User: The target is the preprotein translocase subunit SecB from Planococcaceae.

Target sequence: MKDPVIKFKGYSIQQMIYQKVDSKEGSPSSKLNLSCGISEDMKFGKIIITVEFINSEVQILLTVEGLFDVKGVESKESIEEFLTVNGTAIVYPYVRSIMSMVSSLDSNNAIILPTINTTNFID

Starting nanobody, numbered sequentially: QVQLQESGGGLVQPGGSLRLSCAASGSVSNILLMGWYRQTPGNQRELVATIFMAGSTRYADSLKGRFTISRENAENTVYLQMNSLKPEDTAIYYCKYVQFDIRSGVEIYWGQGTQVTVSS

Predicted starting complex, target first:
């Protein structure tokens, strides 16, 4: 099997904004924006994923960039196809993981299990 | 759920033209690509053309120059302009729509198909 022509090199956080909001009106909402870029020499590609999550307590904006090396000669169209489909599938799980972790850091949003009264176990 | 509405097929003489359209409605999200495939009896669907979210297009090699894919962003509609039609272009043409939903990931939708018949 030949090596992949386009290889994932990793991701980086380009922007992360966490803000408290005072509004109590809205249901949770989220927006996702996807874009891609190809270097002028067509040796590198990137997929950029921006997520905005808003609920009654917080607004979170996260931008993550996935970087890819292009090995060999590929058309601009083939690189864009890969970034759109495969690049999104590769990078989005990291975006999801980061959002989950950030949303759970504030003690107001933490899951606090109820205390257990063990004296009732002998019923 | 996304619903796809295909139109524009039919019967045409060799050398003629047709324009297919496919409109997406319902819970539309981030569109990754839209495209057209075709199928003849006893064969698998084959790529005709794809348009990606940034506007790049891809065509089956044998069809380049005769067919043009385009889209109208405001209406989530993709078009296939088919020129210089030949009898071998006779097939059922299917719209393909791929979106990314933040909760479910990649979602793929197919239209019901529209018949294109090229005969003298």
């Amino acid at each position: 099997m030949k090596d992949p022509v386009i290889k994932f090199k990793g991701y980086s956080i380009q922007q992360m904004i966490y803000q408290k909001v005072d509004s109590k009106e809205g249901s949770p909402s989220s927006k996702l924006n996807l874009s891609c870029g190809i270097s002028e020499d067509m040796k590198f590609g990137k997929i950029i994923i921006t997520v905005e999550f808003i609920n009654s307590e917080v607004q979170i904006l996260l931008t993550v960039e996935g970087l890819f090396d292009v090995k060999g000669v590929e058309s601009k169209e083939s690189i864009e196809e890969f970034l759109t489909v495969n690049g999104t599938a590769i990078v989005y799980p990291y975006v999801r993981s980061i959002m989950s972790m950030v949303s759970s850091l504030d003690s107001n949003n933490a899951i606090i299990l109820p205390t257990i009264n063990t004296t009732n176990f002998i019923d | 759920q996304v619903q796809l509405q295909e139109s524009g097929g039919g019967l045409v003489q060799p050398g003629g033209s047709l324009r297919l359209s496919c409109a997406a409605s319902g819970s539309v999200s981030n569109i990754l690509l839209m495209g057209w495939y075709r199928q003849t009896p006893g064969n698998q669907r084959e790529l005709v053309a794809t348009i990606f979210m940034a506007g790049s297009t891809r065509y089956a090699d044998s069809l380049k120059g005769r067919f043009t894919i385009s889209r109208e962003n405001a209406e989530n509609t993709v078009y296939l302009q088919m020129n210089s039609l030949k009898p071998e272009d006779t097939a059922i043409y299917y719209c393909k729509y791929v979106q990314f939903d933040i909760r479910s990931g990649v979602e793929i939708y197919w239209g019901q198909g529209t018949q294109v018949t090229v005969s003298s």

Advisor: Every structure and outcome here is a computed prediction, and no affinity is measured.

User: Step 1 makes L32->Y in the binder's CDR1 and S56->G in CDR2. The starting design has no reliable pose to show what they touch. Do they bring stronger predicted binding?

Advisor: No, predicted binding weakens. The variant also lacks a reliable pose, so contacts cannot explain why. The starting design remains the reference, the design to beat.

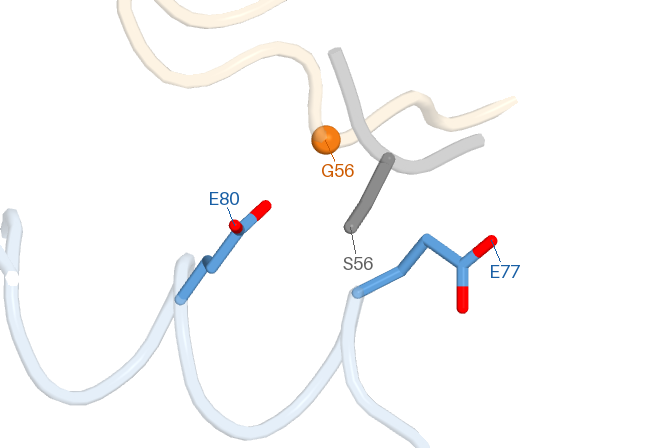
S56->G near target E77 and E80, with the old side chain gray, the new one orange and target residues blue. Each close-up shows one of several predicted models, with close polar atoms joined by dashes; the text follows the consensus of the predictions, so the two can differ.

User: Step 2 makes I102->E and I108->T in CDR3, where the old contacts are likewise unknown. Does the pair help, hurt or make no difference?

Advisor: It helps in the predictions and becomes the reference. A pose emerges with E102 against target Y92, while T108 makes no consistent contact. That hints at position 102, but neither substitution is tested alone.

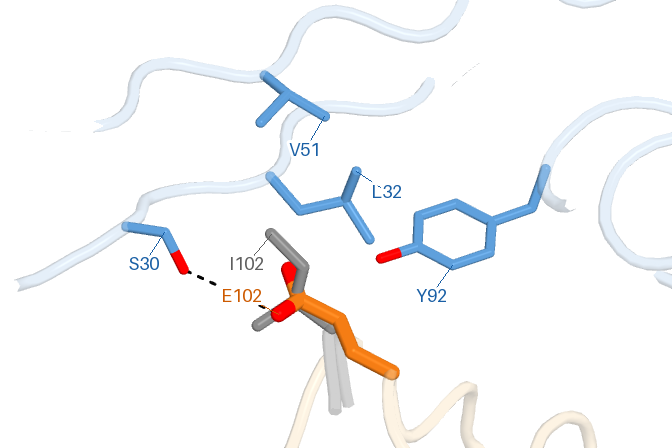
I102->E with target S30, L32, V51 and Y92.

User: Step 3 is F100->L in CDR3. The phenylalanine rests on target L32, T88 and Y92. Is the variant predicted to bind worse than the reference?

Advisor: No, they're comparable, and the reference stays. Leucine touches the same residues, suggesting that this pose needs a hydrophobic group there but no ring. Elsewhere, binder Y37 gains a hydrogen bond to target E81, while binder S56 loses one to target E80.

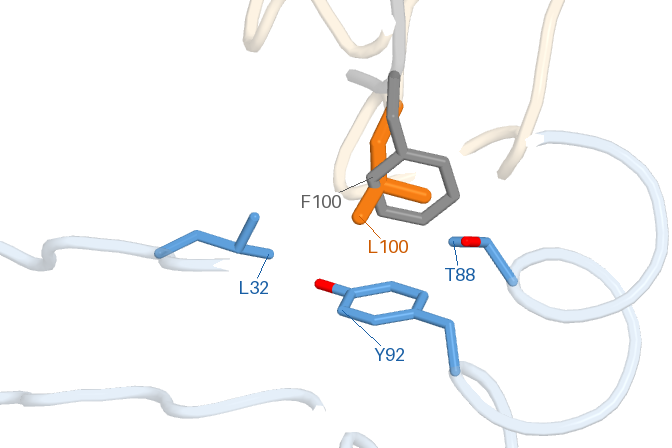
F100->L with target L32, T88 and Y92.

User: Step 4 combines N30->D and L32->I in CDR1 with T57->P in CDR2. Binder N30 touches target L32, binder L32 touches target T84, and T57 grazes target E77. Should I expect a boost in binding?

Advisor: No, expect a steep decline, with no dependable pose. The added charge, the altered branching or proline's backbone constraint could each be responsible.

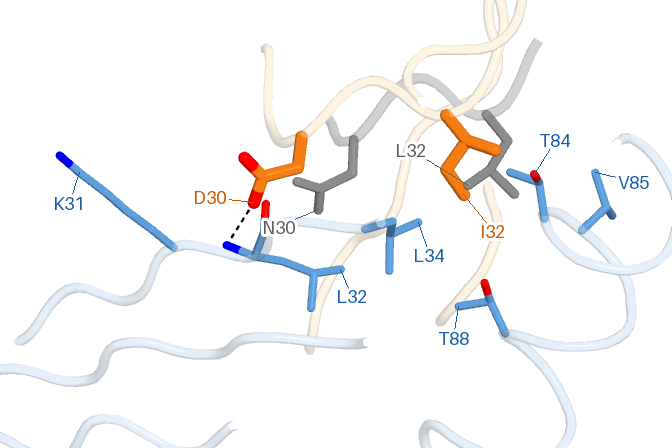
L32->I and N30->D with target L32, L34, T84 and T88.

User: Step 5 is E102->L, replacing the glutamate that lies against target Y92. Which is predicted to bind more tightly, variant or reference?

Advisor: The variant, which becomes the reference. L102 contacts target L32, Y92 and P114, a largely nonpolar patch that probably suits leucine better than a charge. The starting design had isoleucine here, though, so shape or its different residue 108 may matter too. The pose also shifts: binder N30 gains hydrogen bonds to target N33 and the L34 backbone, while binder F52 leaves target E81.

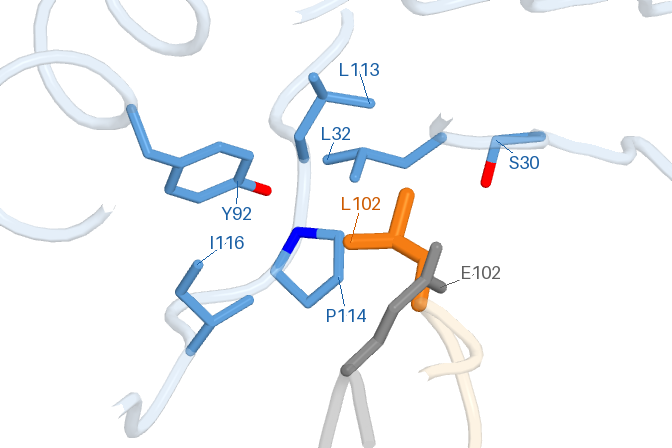
E102->L with target L32, Y92, P114 and I116.

User: Step 6 pairs M53->E in CDR2 with F100->L. M53 lies against target L34, C36 and T84, and its backbone hydrogen-bonds to target E80. F100 now touches target L32, I116 and F121. Does predicted binding strengthen?

Advisor: No, it weakens sharply, and no trustworthy pose remains. Both substitutions disturb hydrophobic contacts, and this step cannot separate their effects.

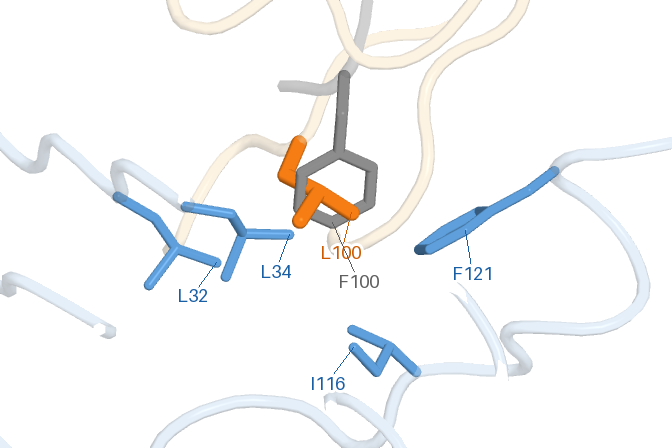
F100->L with target L32, L34, I116 and F121.

User: Step 7 makes N30->K, L33->V and G55->N. N30 hydrogen-bonds to target N33 and the backbone of target L32 and L34. L33 touches target I122, and G55 brushes target E80. How do you rate the set?

Advisor: It hurts predicted binding badly, leaving the pose uncertain. Lysine may be unable to reproduce asparagine's short-reach hydrogen bonds, but the smaller valine or the loss of a flexible glycine could also matter.

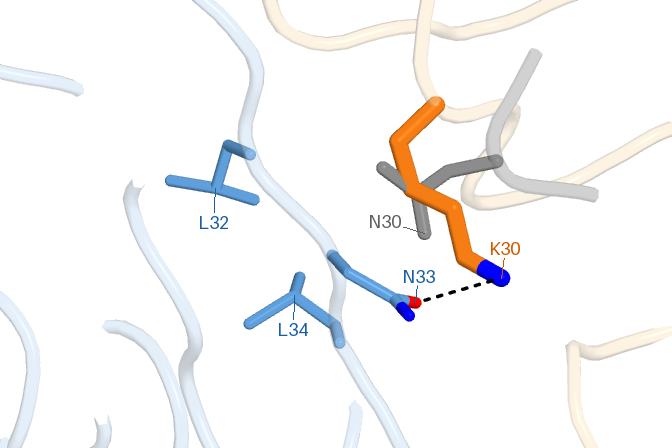
N30->K with target L32, N33 and L34.

User: Step 8 makes N30->Y, F52->H and A54->Y. N30 holds those same hydrogen bonds, and F52 touches target E80 and I122. A54 touches target C36 and E80, with a backbone hydrogen bond to the latter. Is the variant worse in the predictions?

Advisor: Yes, far worse, with no credible pose. Tyrosines may crowd sites that held small residues, and histidine makes position 52 more polar. The blame cannot be apportioned.

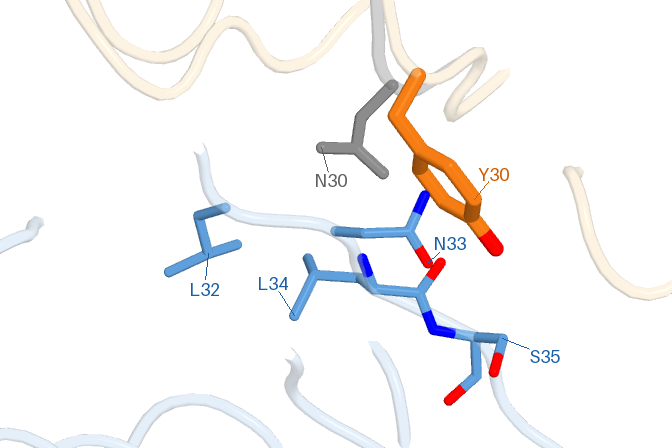
N30->Y, with the variant overlaid on the reference pose, beside target L32, N33, L34 and S35.

User: Step 9 combines M53->E with L102->E. M53 sits on target L34, C36 and T84, and L102 on target L32, Y92 and P114. Should I expect improved binding?

Advisor: No, expect a large drop and no settled pose. Both put charges against mostly nonpolar surfaces, and L102->E reverses the gain of step 5.

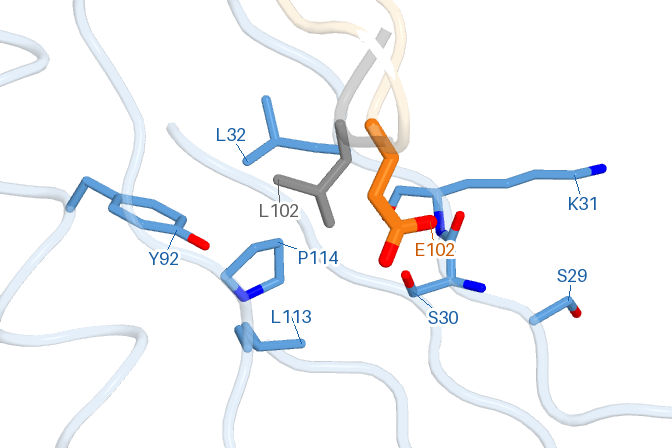
L102->E, with the variant overlaid on the reference pose, beside target L32, Y92 and P114.

User: Step 10 makes L32->V and T57->Y. Binder L32 now rests on target F121, while T57 only skims target E77. Which has the tighter predicted binding, variant or reference?

Advisor: The reference, by a wide margin. The variant has no reliable pose. Valine may be too short to maintain the packing, although the bulky tyrosine could also interfere.

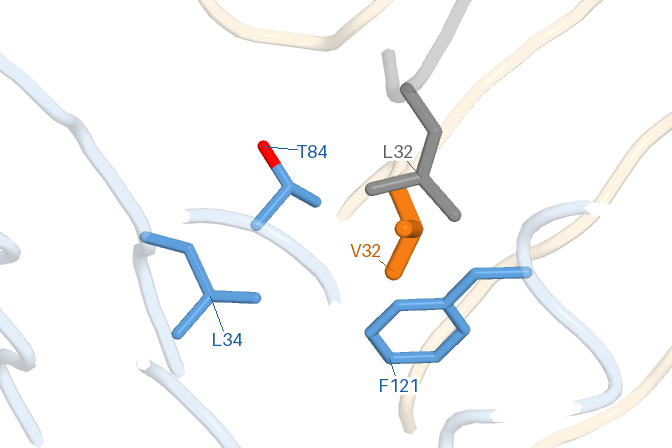
L32->V with target L34, T84 and F121.

User: Step 11 is F100->L alone, where the ring contacts target L32, I116 and F121. Does it give stronger predicted binding?

Advisor: No, binding is predicted to be much weaker, and the pose becomes unclear. This substitution was neutral in step 3, when position 100 faced target T88 and Y92. The shifted pose seems to depend on the larger ring, so the effect depends on context.

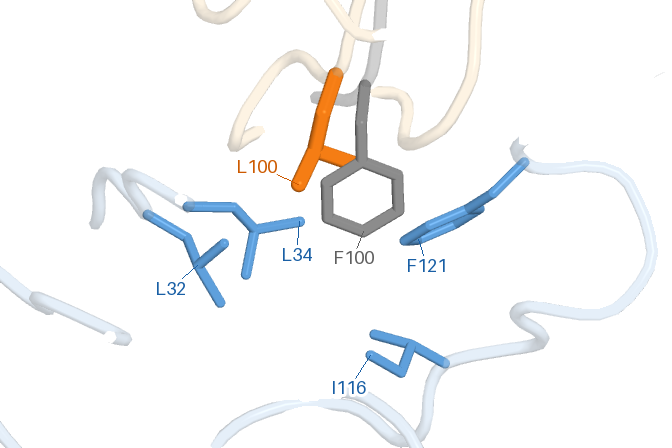
F100->L, with the variant overlaid on the reference pose, beside target L32, I116 and F121.

User: Step 12 makes L32->F, A54->E and L102->G. Binder L32 touches target F121, A54 touches target C36 and E80, and L102 touches target L32, Y92 and P114. Helpful, harmful or neutral?

Advisor: Very harmful in the predictions, with no convincing pose. Glycine removes a useful side chain, glutamate may repel target E80, and phenylalanine adds bulk. Any of these could contribute.

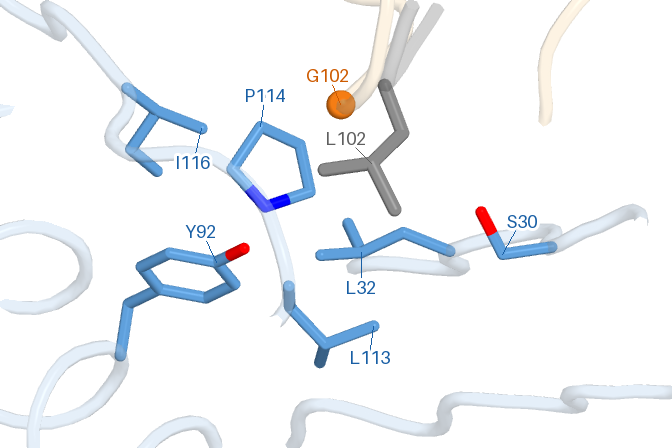
L102->G, with the variant overlaid on the reference pose, beside target L32, Y92 and P114.

User: Step 13 makes L32->Y and L33->Y. These binder leucines contact target F121 and I122, respectively. Is the variant a worse predicted binder?

Advisor: Yes, much worse, and its placement is uncertain. Adjacent tyrosines may be too large or polar here. Every variant so far that replaces binder L32 fares worse, though each carries other substitutions.

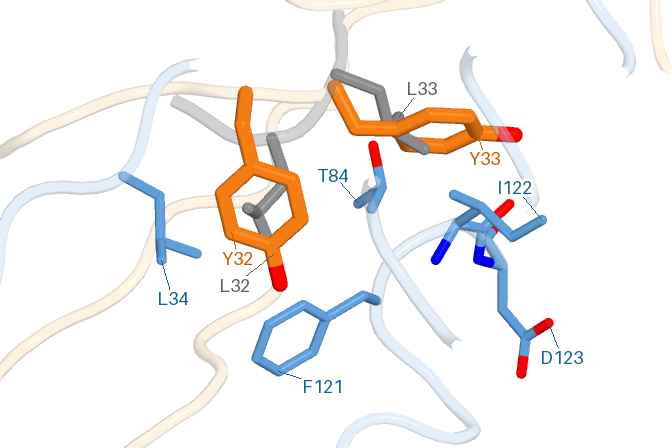
L33->Y and L32->Y, with the variant overlaid on the reference pose, beside target F121 and I122.

User: Step 14 is M53->E alone, replacing the methionine against target L34, C36 and T84. Should I expect a boost?

Advisor: No, expect a severe decline, without a dependable pose. Glutamate probably pays for burying its charge, and nearby target E80 may repel it. This substitution alone could account for steps 6 and 9.

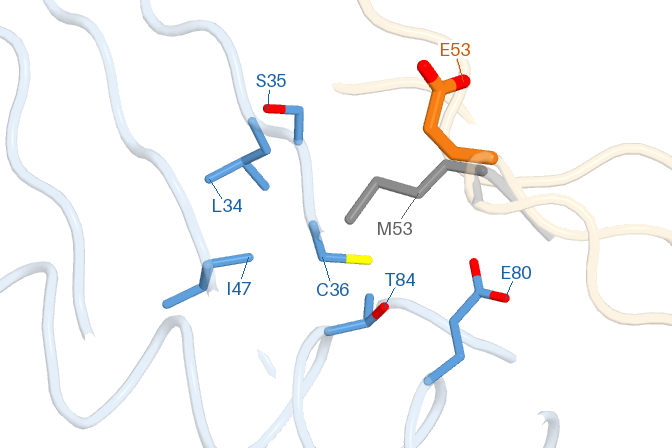
M53->E, with the variant overlaid on the reference pose, beside target L34, C36, E80 and T84.

User: Step 15 makes L32->V, M53->L and F100->M. Binder L32 meets target F121, M53 meets target L34, C36 and T84, and F100 meets target L32, I116 and F121. Do the predictions favor variant or reference?

Advisor: The reference, by far, and the variant has no clear pose. All the replacements are hydrophobic, which suggests that size and shape also matter at one or more of these sites.

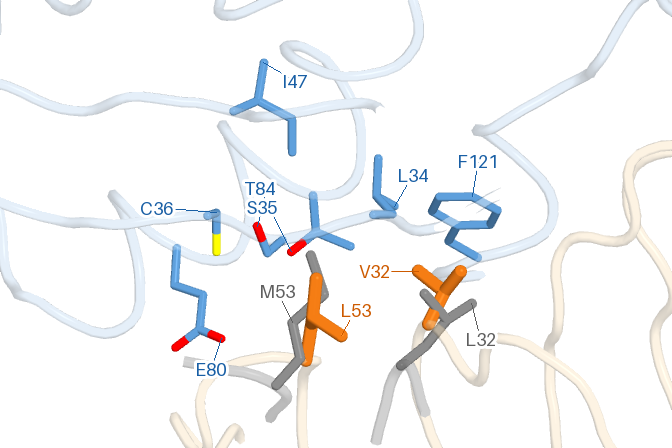
M53->L and L32->V with target L34, C36, T84 and F121.

User: Step 16 makes A54->F and L102->P. A54 sits against target C36 and E80, and L102 against target L32, Y92 and P114. Is stronger binding predicted?

Advisor: No, predicted binding falls steeply, with no trustworthy pose. Phenylalanine may not fit alanine's space, and proline may distort CDR3 while giving up leucine's reach.

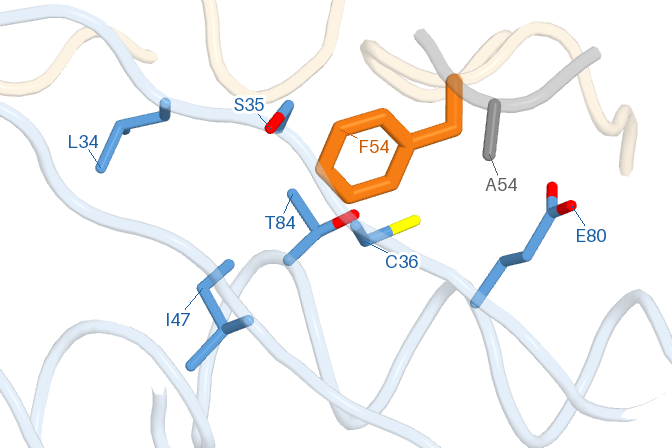
A54->F with target L34, C36, E80 and T84.

User: Step 17 makes F52->L, A54->S and F100->L. F52 contacts target E80 and I122, A54 contacts target C36 and E80, and F100 contacts target L32, I116 and F121. How do you rate this combination?

Advisor: It helps greatly in the predictions and becomes the reference. The pose shifts: L52 lies against target E80, E81 and T84, S54 hydrogen-bonds to target E80, and L100 sits on target L32, T88 and Y92, as in step 3. Binder N30 gives up its hydrogen bonds to target N33 and L34, while binder L32 and L33 gain contacts with target T88 and E81, respectively.

Since F100->L alone hurt this background, the CDR2 changes probably favor a pose that suits leucine at 100. Their individual shares are unknown.

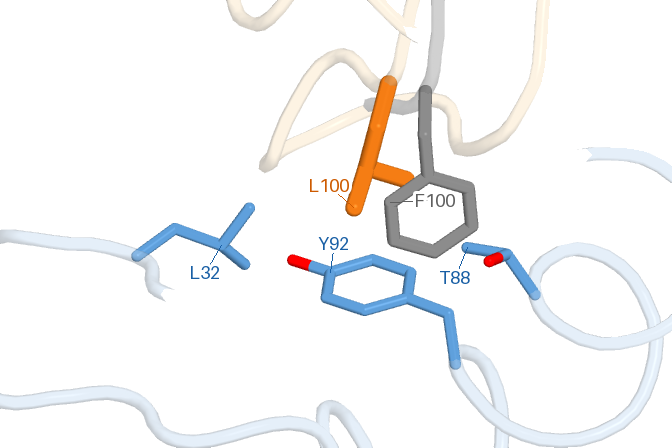
F100->L, with the old binder overlaid on the new pose, beside target L32, T88 and Y92.

User: Step 18 makes L52->I, D101->S and G105->L. L52 touches target E80, E81 and T84, while D101 and G105 in CDR3 only graze target Y92. Is the variant predicted to be worse?

Advisor: Yes, worse, so the reference stays. I52 keeps leucine's partners, and neither S101 nor L105 makes a lasting contact. Binder S104 gains contacts with target Y92 and R96, but S54 loses its hydrogen bond to target E80, and L100 leaves target L32 and T88. The loops may have rearranged, though no single substitution can be blamed.

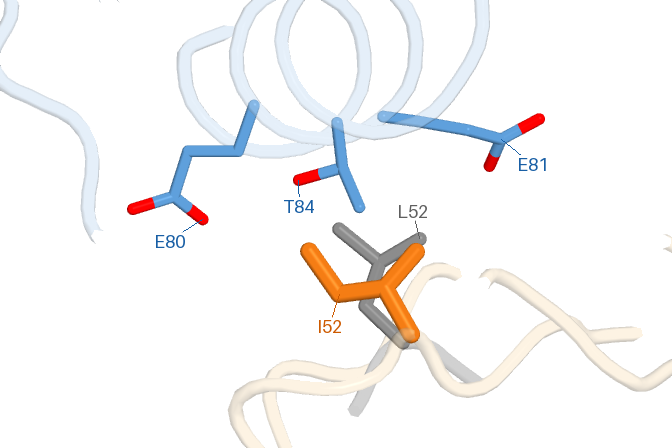
L52->I with target E80, E81 and T84.

User: Which design is best overall?

Advisor: The step 17 design, carrying F52->L, A54->S, F100->L, I102->L and I108->T. It is predicted to bind far better than the start, with moderate confidence in its interface.

Final sequence: QVQLQESGGGLVQPGGSLRLSCAASGSVSNILLMGWYRQTPGNQRELVATILMSGSTRYADSLKGRFTISRENAENTVYLQMNSLKPEDTAIYYCKYVQLDLRSGVETYWGQGTQVTVSS

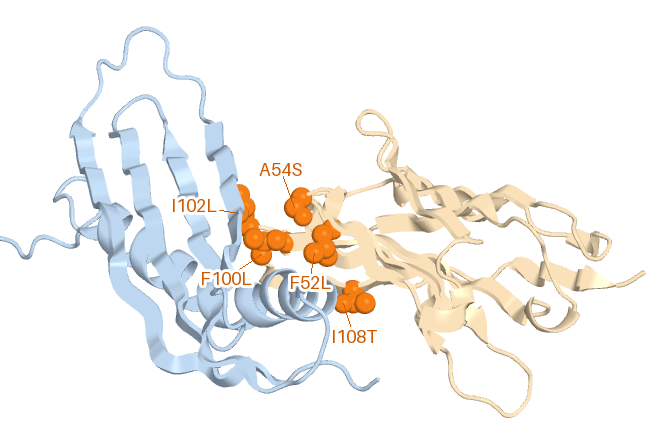
The final complex, with the target pale blue, the binder pale orange and side chains that differ from the start as orange spheres.

User: What does this target want from a binder?

Advisor: The predictions favor hydrophobic cover over target L32, T88 and Y92, supplied by leucines at binder 100 and 102. Binder L32, L33, V98 and V106 extend that packing across target V85, T88 and A89, and M53 covers target L34. The backbones of binder L102 and R103 hydrogen-bond to target Y92 and R96, respectively.

At the acidic stretch, they favor hydrogen-bond donors and a positive charge. Binder S54 and S56 bond to target E80, while T50 bonds to target E81 and R58 forms a salt bridge with it, with L52 packed alongside. Many of these roles rest on the modelled pose alone.

The predictions disfavor glutamate at binder 53 and prefer leucine to glutamate at 102. Large residues at 54 and replacements at 30, 32 or 33 also look risky, though they appear only in combinations. Leucine at 100 is favored together with L52 and S54, and is best not judged apart from them.